Interviewer: The target is a DUF2283 domain-containing protein: MTTTKDARIDYDYKNDILYLYTDEKVKDSLQIENFVIDFSQNNKIVAVEVLDASMILSELSQANITKDALSKIESATMSIYQGKELIYILLVIRLSINQESIDLRIPVPAPANVSVVA

The starting minibinder is: MKKKKIILDEKDGIIAEIEEYEDGYYSFKTTLPQKDKKGKPIYLIVTANFYKDKDGNYYYISFEIKKEEIN

Co-folded model of the target and the binder:
């Protein structure tokens, strides 16, 4: 079942980290490349963190996504499929570039059963 | 080999295909419509590969994105 949530946005300009989250408390995390997927106690996905965000989002979107643009994100959603064996998160980030709004679609696939590292 | 289709976004008609292989390997493939900075429509073809061990732990193996232009 796919669930779509509006995400709250926090961009750490100094460290270039984009945090998309909900109000639920984080218990565990899984990092895959530049994505950190955060889980609640009930193993529900509650946040996604993007490391080196301006670089990675530019690469994935084929656009020049600056840190200034990430500081001014208009809105973001997370569409989360959490099946028995696989997780897929589709991030839709609405940015304002040159006074025009664009939507970036960023895929974050992950394994479904997240063990705390080591 | 089994195939399963998952609807990721009904509004945009985005679906994913999950292929299950022997020995715990799985493949997840999605085609995402996107626009580049110039507004030109493109497709991002995303493939992710995973492994499930016998203890039920899932591992990420690889993630590939290809860009395709729409004529």
């Amino acid at each position: 079942m796919t669930t779509t949530k509006d995400a709250r946005i926090d961009y750490d300009y100094k460290n270039d980290i984009l945090y998309l989250y909900t109000d639920e408390k984080v218990k565990d995390s899984l990092q895959i490349e530049n994505f950190v997927i955060d889980f609640s106690q009930n193993n529900k996905i509650v946040a996604v963190e993007v490391l080196d965000a301006s670089m990675i989002l530019s690469e994935l979107s084929q656009a020049n996504i600056t840190k200034d643009a990430l500081s001014k994100i208009e809105s973001a959603t997370m569409s989360i499929y959490q099946g028995k064996e696989l997780i897929y998160i589709l991030l839709v980030i609405r940015l304002s570039i040159n006074q025009e709004s664009i939507d970036l679609r960023i895929p974050v696939p992950a394994p479904a059963n997240v063990s705390v590292v080591a | 080999m089994k195939k399963k289709k998952i609807i990721l976004d009904e509004k945009d008609g985005i679906i994913a295909e999950i292929e299950e292989y022997e020995d715990g390997y799985y493949s997840f493939k999605t085609t995402l419509p996107q626009k580049d900075k110039k507004g030109k429509p493109i497709y991002l073809i995303v493939t992710a590969n995973f492994y499930k061990d016998k203890d039920g732990n899932y591992y990420y193996i690889s993630f590939e994105i290809k860009k395709e232009e729409i004529n």

Designer: Every structure and binding effect here, however plausible, is a prediction rather than a measurement.

Interviewer: Binder Leu8, on the first strand, rests against target Tyr88. Would binding suffer with Leu8 to Ile?

Designer: No, it is predicted to hold steady, so the parent stays. The variant's placement is uncertain, leaving its contacts unknown.

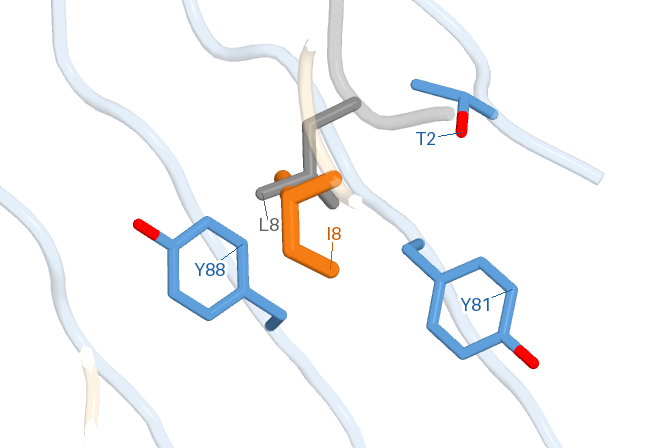
Leu8 to Ile near target Tyr81 and Tyr88, with the old side chain gray, the new orange and target residues blue. Each close-up shows one of several predicted models, with close polar atoms joined by dashes; the description keeps to bonds found in a majority of the models.

Interviewer: Binder Tyr59 grazes target Pro111. Does Tyr59 to Lys strengthen the hold?

Designer: No, predicted binding stays roughly level. Lysine finds no lasting partner, and the tyrosine probably contributes little.

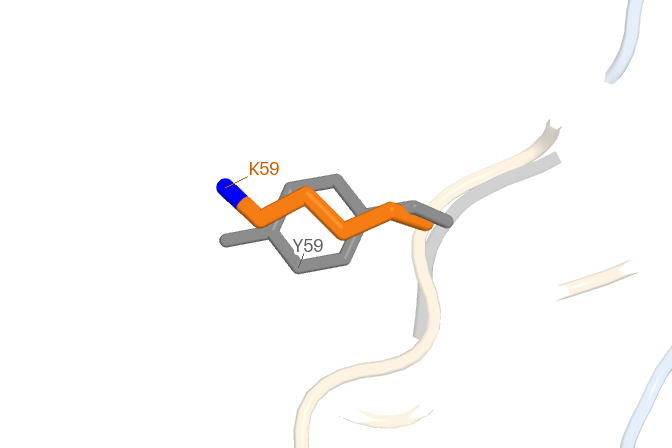
Tyr59 to Lys, with the old binder overlaid on the new pose and no target residue nearby.

Interviewer: Binder Ile7 hydrogen-bonds through its backbone to target Thr2. Your verdict on Ile7 to Leu?

Designer: Neutral; computed binding is flat. The pose is unreliable, though a backbone bond might well tolerate either side chain.

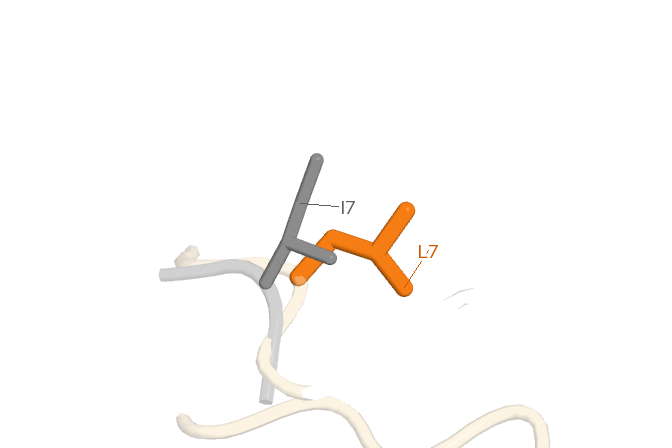
Ile7 to Leu, overlaid on the parent's pose, with no target residue nearby.

Interviewer: Binder Phe63, on the fifth strand, covers target Pro107 and Pro109. Does Phe63 to Ala improve complementarity?

Designer: No, predicted binding worsens, and no dependable pose emerges. A methyl group probably cannot replace the ring's hydrophobic surface.

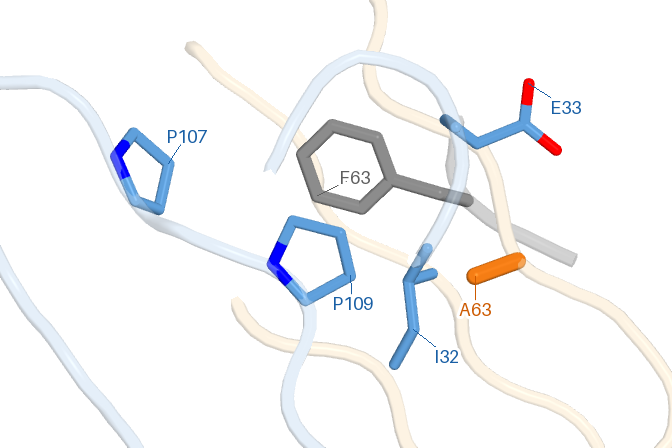
Phe63 to Ala near target Ile32, Glu33, Pro107 and Pro109.

Interviewer: Binder Lys37, in a loop, touches target Ala63. Does Lys37 to Arg weaken or strengthen the grip?

Designer: Neither, in the prediction. The swap keeps the charge, but the pose is too doubtful to interpret.

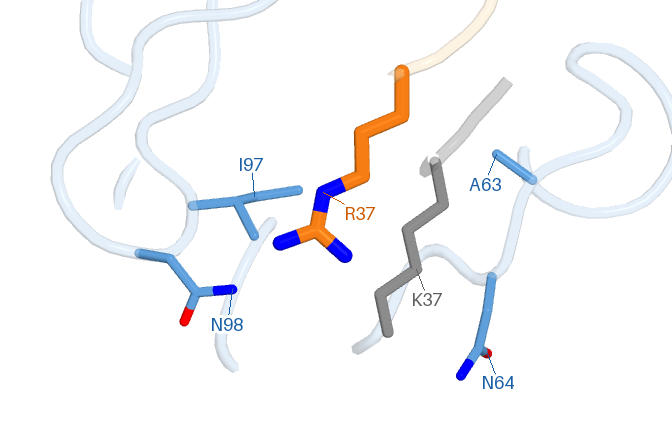
Lys37 to Arg near target Ala63 and Asn64.

Interviewer: Binder Gln34 hydrogen-bonds to the backbone of target Arg105, and binder Lys67 touches target Gln62. Do Gln34 to Arg and Lys67 to Phe make a better or worse binder?

Designer: A better one, as modelled, and it becomes the parent. The pose shifts: Arg34 bonds to the backbone of target Leu60 and lies against Ser61, while Phe67 covers target Leu60 and Gln62. Binder Lys4 also gains a salt bridge to target Glu85. Both mutations plausibly secure this helical patch, but their contributions cannot be separated.

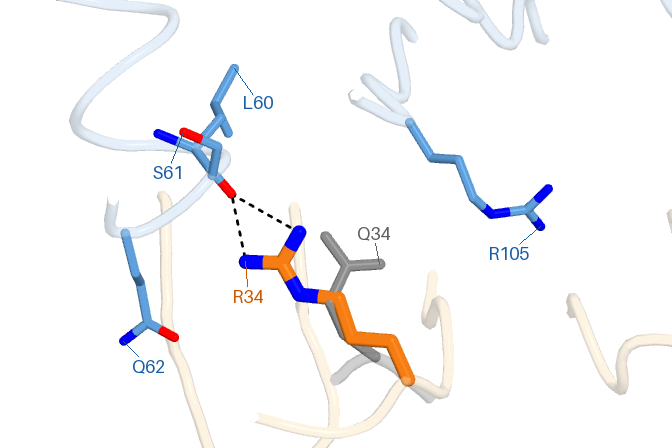
Gln34 to Arg near target Leu60, Ser61, Gln62 and Arg105, with the old binder overlaid on the new pose.

Interviewer: Binder Ile18 leans on target Glu85, and binder Ile42 skims target Gln62. Would binding suffer with Ile18 to Leu and Ile42 to Pro?

Designer: Yes, severely by prediction, with no trustworthy pose. Proline lacks a backbone hydrogen-bond donor and may disrupt the fourth strand, though leucine could share the blame.

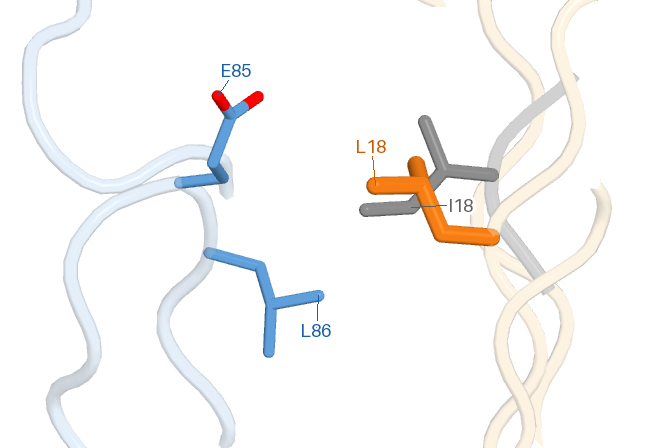
Ile18 to Leu near target Glu85 and Leu86.

Interviewer: Binder Arg34 bonds to target Leu60's backbone, and binder Leu44 touches target Leu60 and Pro107. Do Arg34 to Lys and Leu44 to Ser strengthen the hold?

Designer: No, predicted binding weakens. Lys34 bonds to the backbone of target Leu60 and Ser61, but Ser44 hardly reaches Leu60, and binder Val46 loses target Pro107. Lost hydrophobic packing seems the likelier cause.

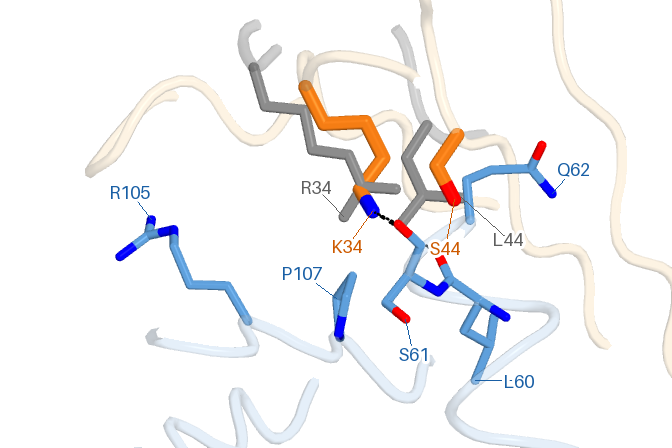
Arg34 to Lys and Leu44 to Ser near target Leu60, Ser61 and Pro107.

Interviewer: On the binder's third strand, Phe28 meets target Leu86, Ala110 and Pro111, while Thr30 meets target Tyr88 and Pro109. Your verdict on Phe28 to Leu with Thr30 to Ser?

Designer: Favourable; computed binding rises, and both carry forward. Leu28 adds target Pro109, and Ser30 hydrogen-bonds to target Tyr88. Dropping threonine's methyl may let the hydroxyl orient better, but either mutation could be responsible.

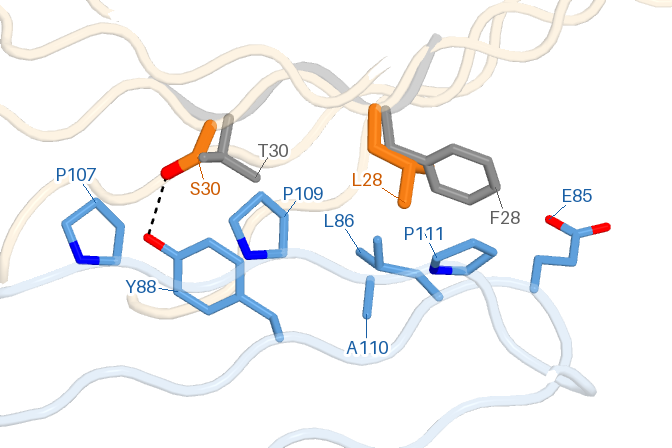
Phe28 to Leu and Thr30 to Ser near target Leu86, Tyr88, Pro109 and Pro111.

Interviewer: Binder Leu28 now touches target Leu86 and Pro109 through Pro111. Does Leu28 to Phe improve complementarity?

Designer: Yes, predicted binding improves, giving a new parent. Phe28 lies over target Pro109, Ala110 and Pro111, where a flat ring probably suits the prolines, and binder Ala16 picks up target Leu86 and Tyr88. With phenylalanine restored, the gain across these two variants traces to Ser30.

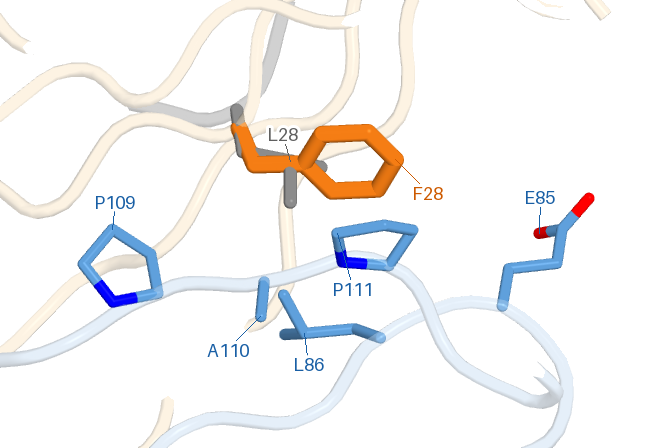
Leu28 to Phe near target Leu86, Pro109, Ala110 and Pro111.

Interviewer: Binder Ser30 bonds to target Tyr88 beside Pro107 and Pro109; binder Phe50 touches target Ile32 and Pro111. Do Ser30 to Trp and Phe50 to Tyr weaken or strengthen the grip?

Designer: They weaken it greatly in the prediction, and the placement becomes unclear. Tryptophan probably overfills serine's space, and tyrosine may bury an unpartnered hydroxyl.

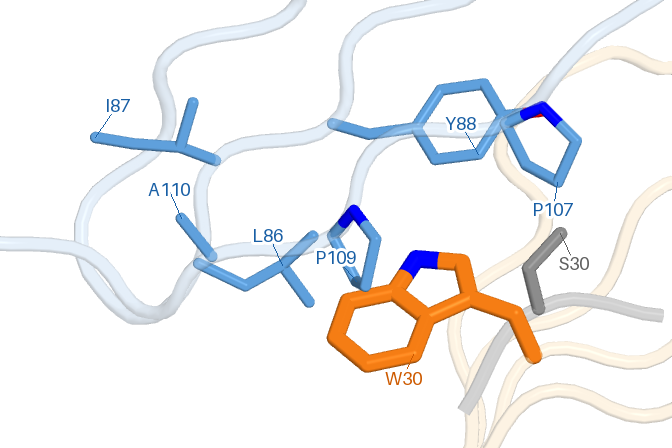
Ser30 to Trp near target Tyr88, Pro107 and Pro109.

Interviewer: On the binder's fourth strand, Val46 sits against target Pro107 and Pro109, and Phe50 against target Ile32 and Pro111. Better or worse with Val46 to Leu and Phe50 to Val?

Designer: Far worse, as computed, without a credible pose. Leucine may crowd the prolines while valine leaves a gap, suggesting that shape matters as well as hydrophobicity.

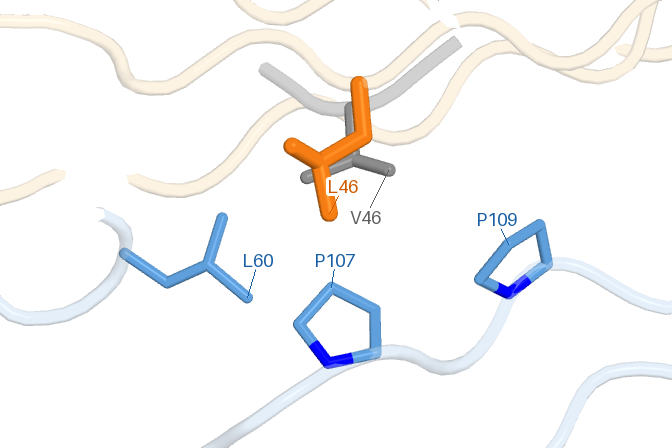
Val46 to Leu near target Leu60, Pro107 and Pro109.

Interviewer: Binder Tyr58 rests on target Pro111. Would binding suffer with Tyr58 to Phe?

Designer: No, it is expected to hold steady, and the parent keeps tyrosine. Phe58 touches target Pro111 and Val114, so the hydroxyl appears dispensable.

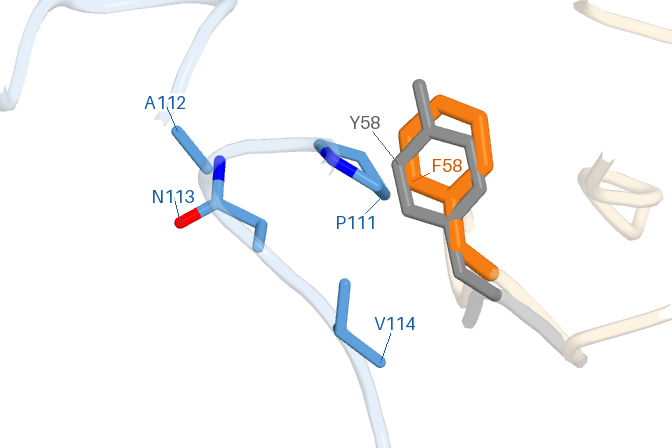
Tyr58 to Phe near target Pro111 and Val114.

Interviewer: Binder Lys29 brushes target Pro109, and binder Phe63 now nestles against target Ile32, Glu33 and Phe35. Do Lys29 to Asn and Phe63 to Tyr strengthen the hold?

Designer: No, predicted binding falls sharply. Asn29 has no stable contact, while Tyr63 keeps its neighbours and adds a hydrogen bond to target Pro107's backbone. The contacts don't explain so large a loss; burying the hydroxyl may be costly, or asparagine may destabilize its strand.

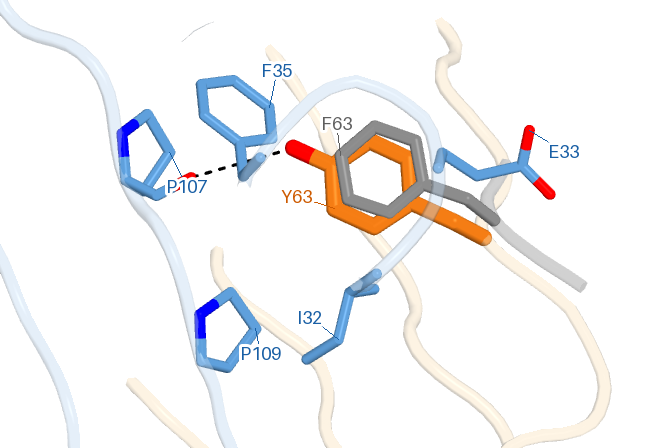
Phe63 to Tyr near target Ile32, Glu33, Phe35 and Pro107.

Interviewer: In this parent, binder Leu8 touches target Tyr81 and Tyr88. Your verdict on Leu8 to Ile here?

Designer: Favourable; modelled binding rises, making this the parent. Ile8 keeps both tyrosines, and binder Ile6 regains target Tyr81. Since the same mutation was neutral earlier, its benefit probably depends on the shifted pose or the intervening mutations.

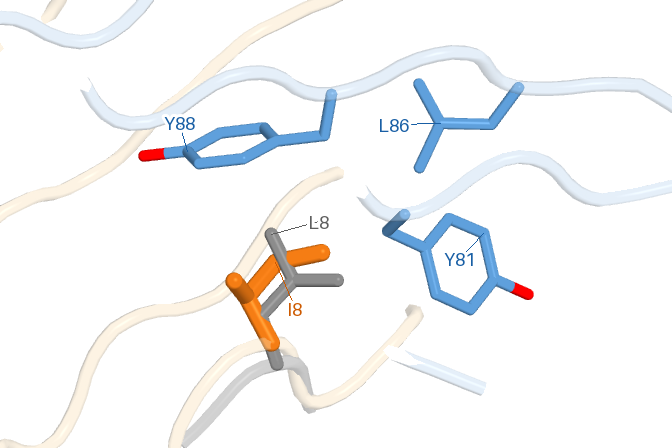
Leu8 to Ile near target Tyr81, Leu86 and Tyr88.

Interviewer: Binder Ala16 tucks against target Leu86 and Tyr88, and binder Phe67 covers target Leu60 and Gln62. Do Ala16 to Gln and Phe67 to Gln improve complementarity?

Designer: No, predicted binding is much worse. Gln16 only skims target Ile87 and Tyr88, Gln67 scarcely reaches target Gln62, and binder Ile6 and Ile8 lose target Tyr81. Polar amides probably suit these hydrophobic patches poorly, though neither mutation is isolated.

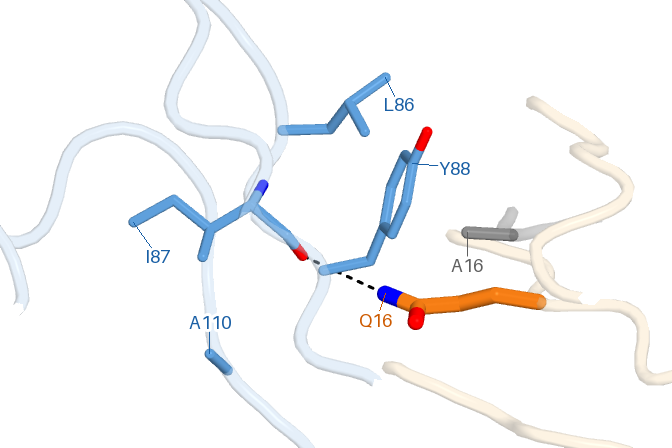
Ala16 to Gln near target Leu86, Ile87 and Tyr88.

Interviewer: Binder Ser30 hydrogen-bonds to target Tyr88, and binder Arg34 to target Leu60, Ser61 and Gln62. Do Ser30 to Ala and Arg34 to Gln weaken or strengthen the grip?

Designer: They weaken it, by prediction, so the parent stays. Ala30 keeps the packing but cannot bond to target Tyr88. Gln34 returns to target Arg105's backbone, and binder Asp12 loses its salt bridge to that arginine. Any of these lost polar contacts could matter.

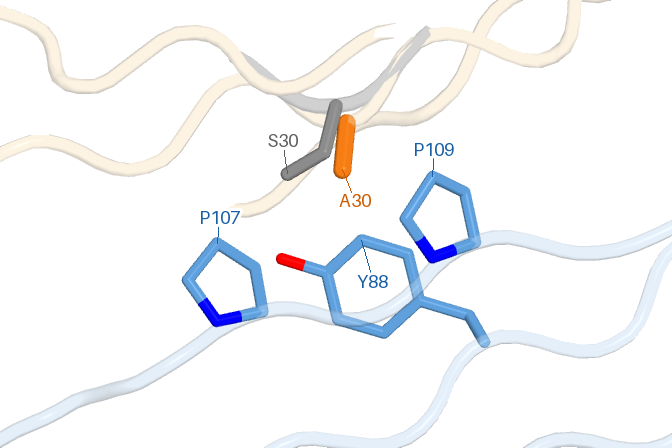
Ser30 to Ala near target Tyr88, Pro107 and Pro109.

Interviewer: Which design comes out best?

Designer: The one carrying Leu8 to Ile, Thr30 to Ser, Gln34 to Arg and Lys67 to Phe. It is predicted to bind far better than the start, with a confidently modelled interface: MKKKKIIIDEKDGIIAEIEEYEDGYYSFKSTLPRKDKKGKPIYLIVTANFYKDKDGNYYYISFEIKFEEIN

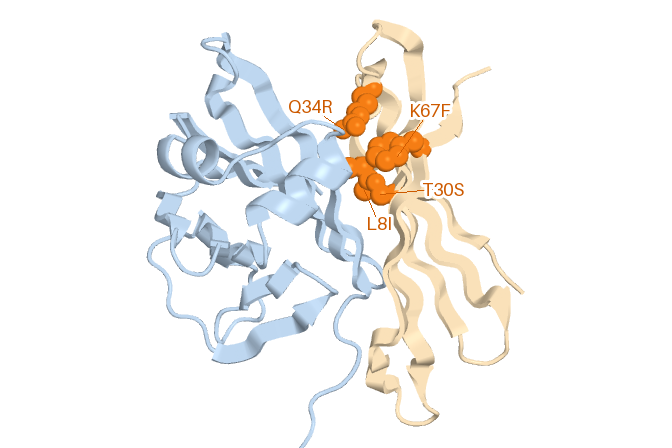
The final complex, with the target pale blue, the binder pale orange and mutated side chains as orange spheres.

Interviewer: What does this target want from a binder?

Designer: The predictions favor closely fitted hydrophobic strands. Binder Phe28, Val46, Phe50 and an aromatic at 58 cover the target's stretch from Pro107 to Pro111. Binder Ile6, Ile8 and little Ala16 meet target Tyr81, Leu86 and Tyr88. Binder Phe63 sits against target Ile32 and Phe35, while binder Leu44 and Phe67 cover target Leu60.

Among polar contacts, they favor a small hydroxyl at binder position 30 for target Tyr88 and a long, positive side chain at 34 for the backbone of target Leu60 and Ser61. Salt bridges to target Glu85 and Arg105 accompany these.

They argue against shrinking binder Phe63 and, less certainly because those mutations come in pairs, against bulk at 30 or 46, proline at 42, replacing Phe50, and polar groups at 16, 44, 63 or 67.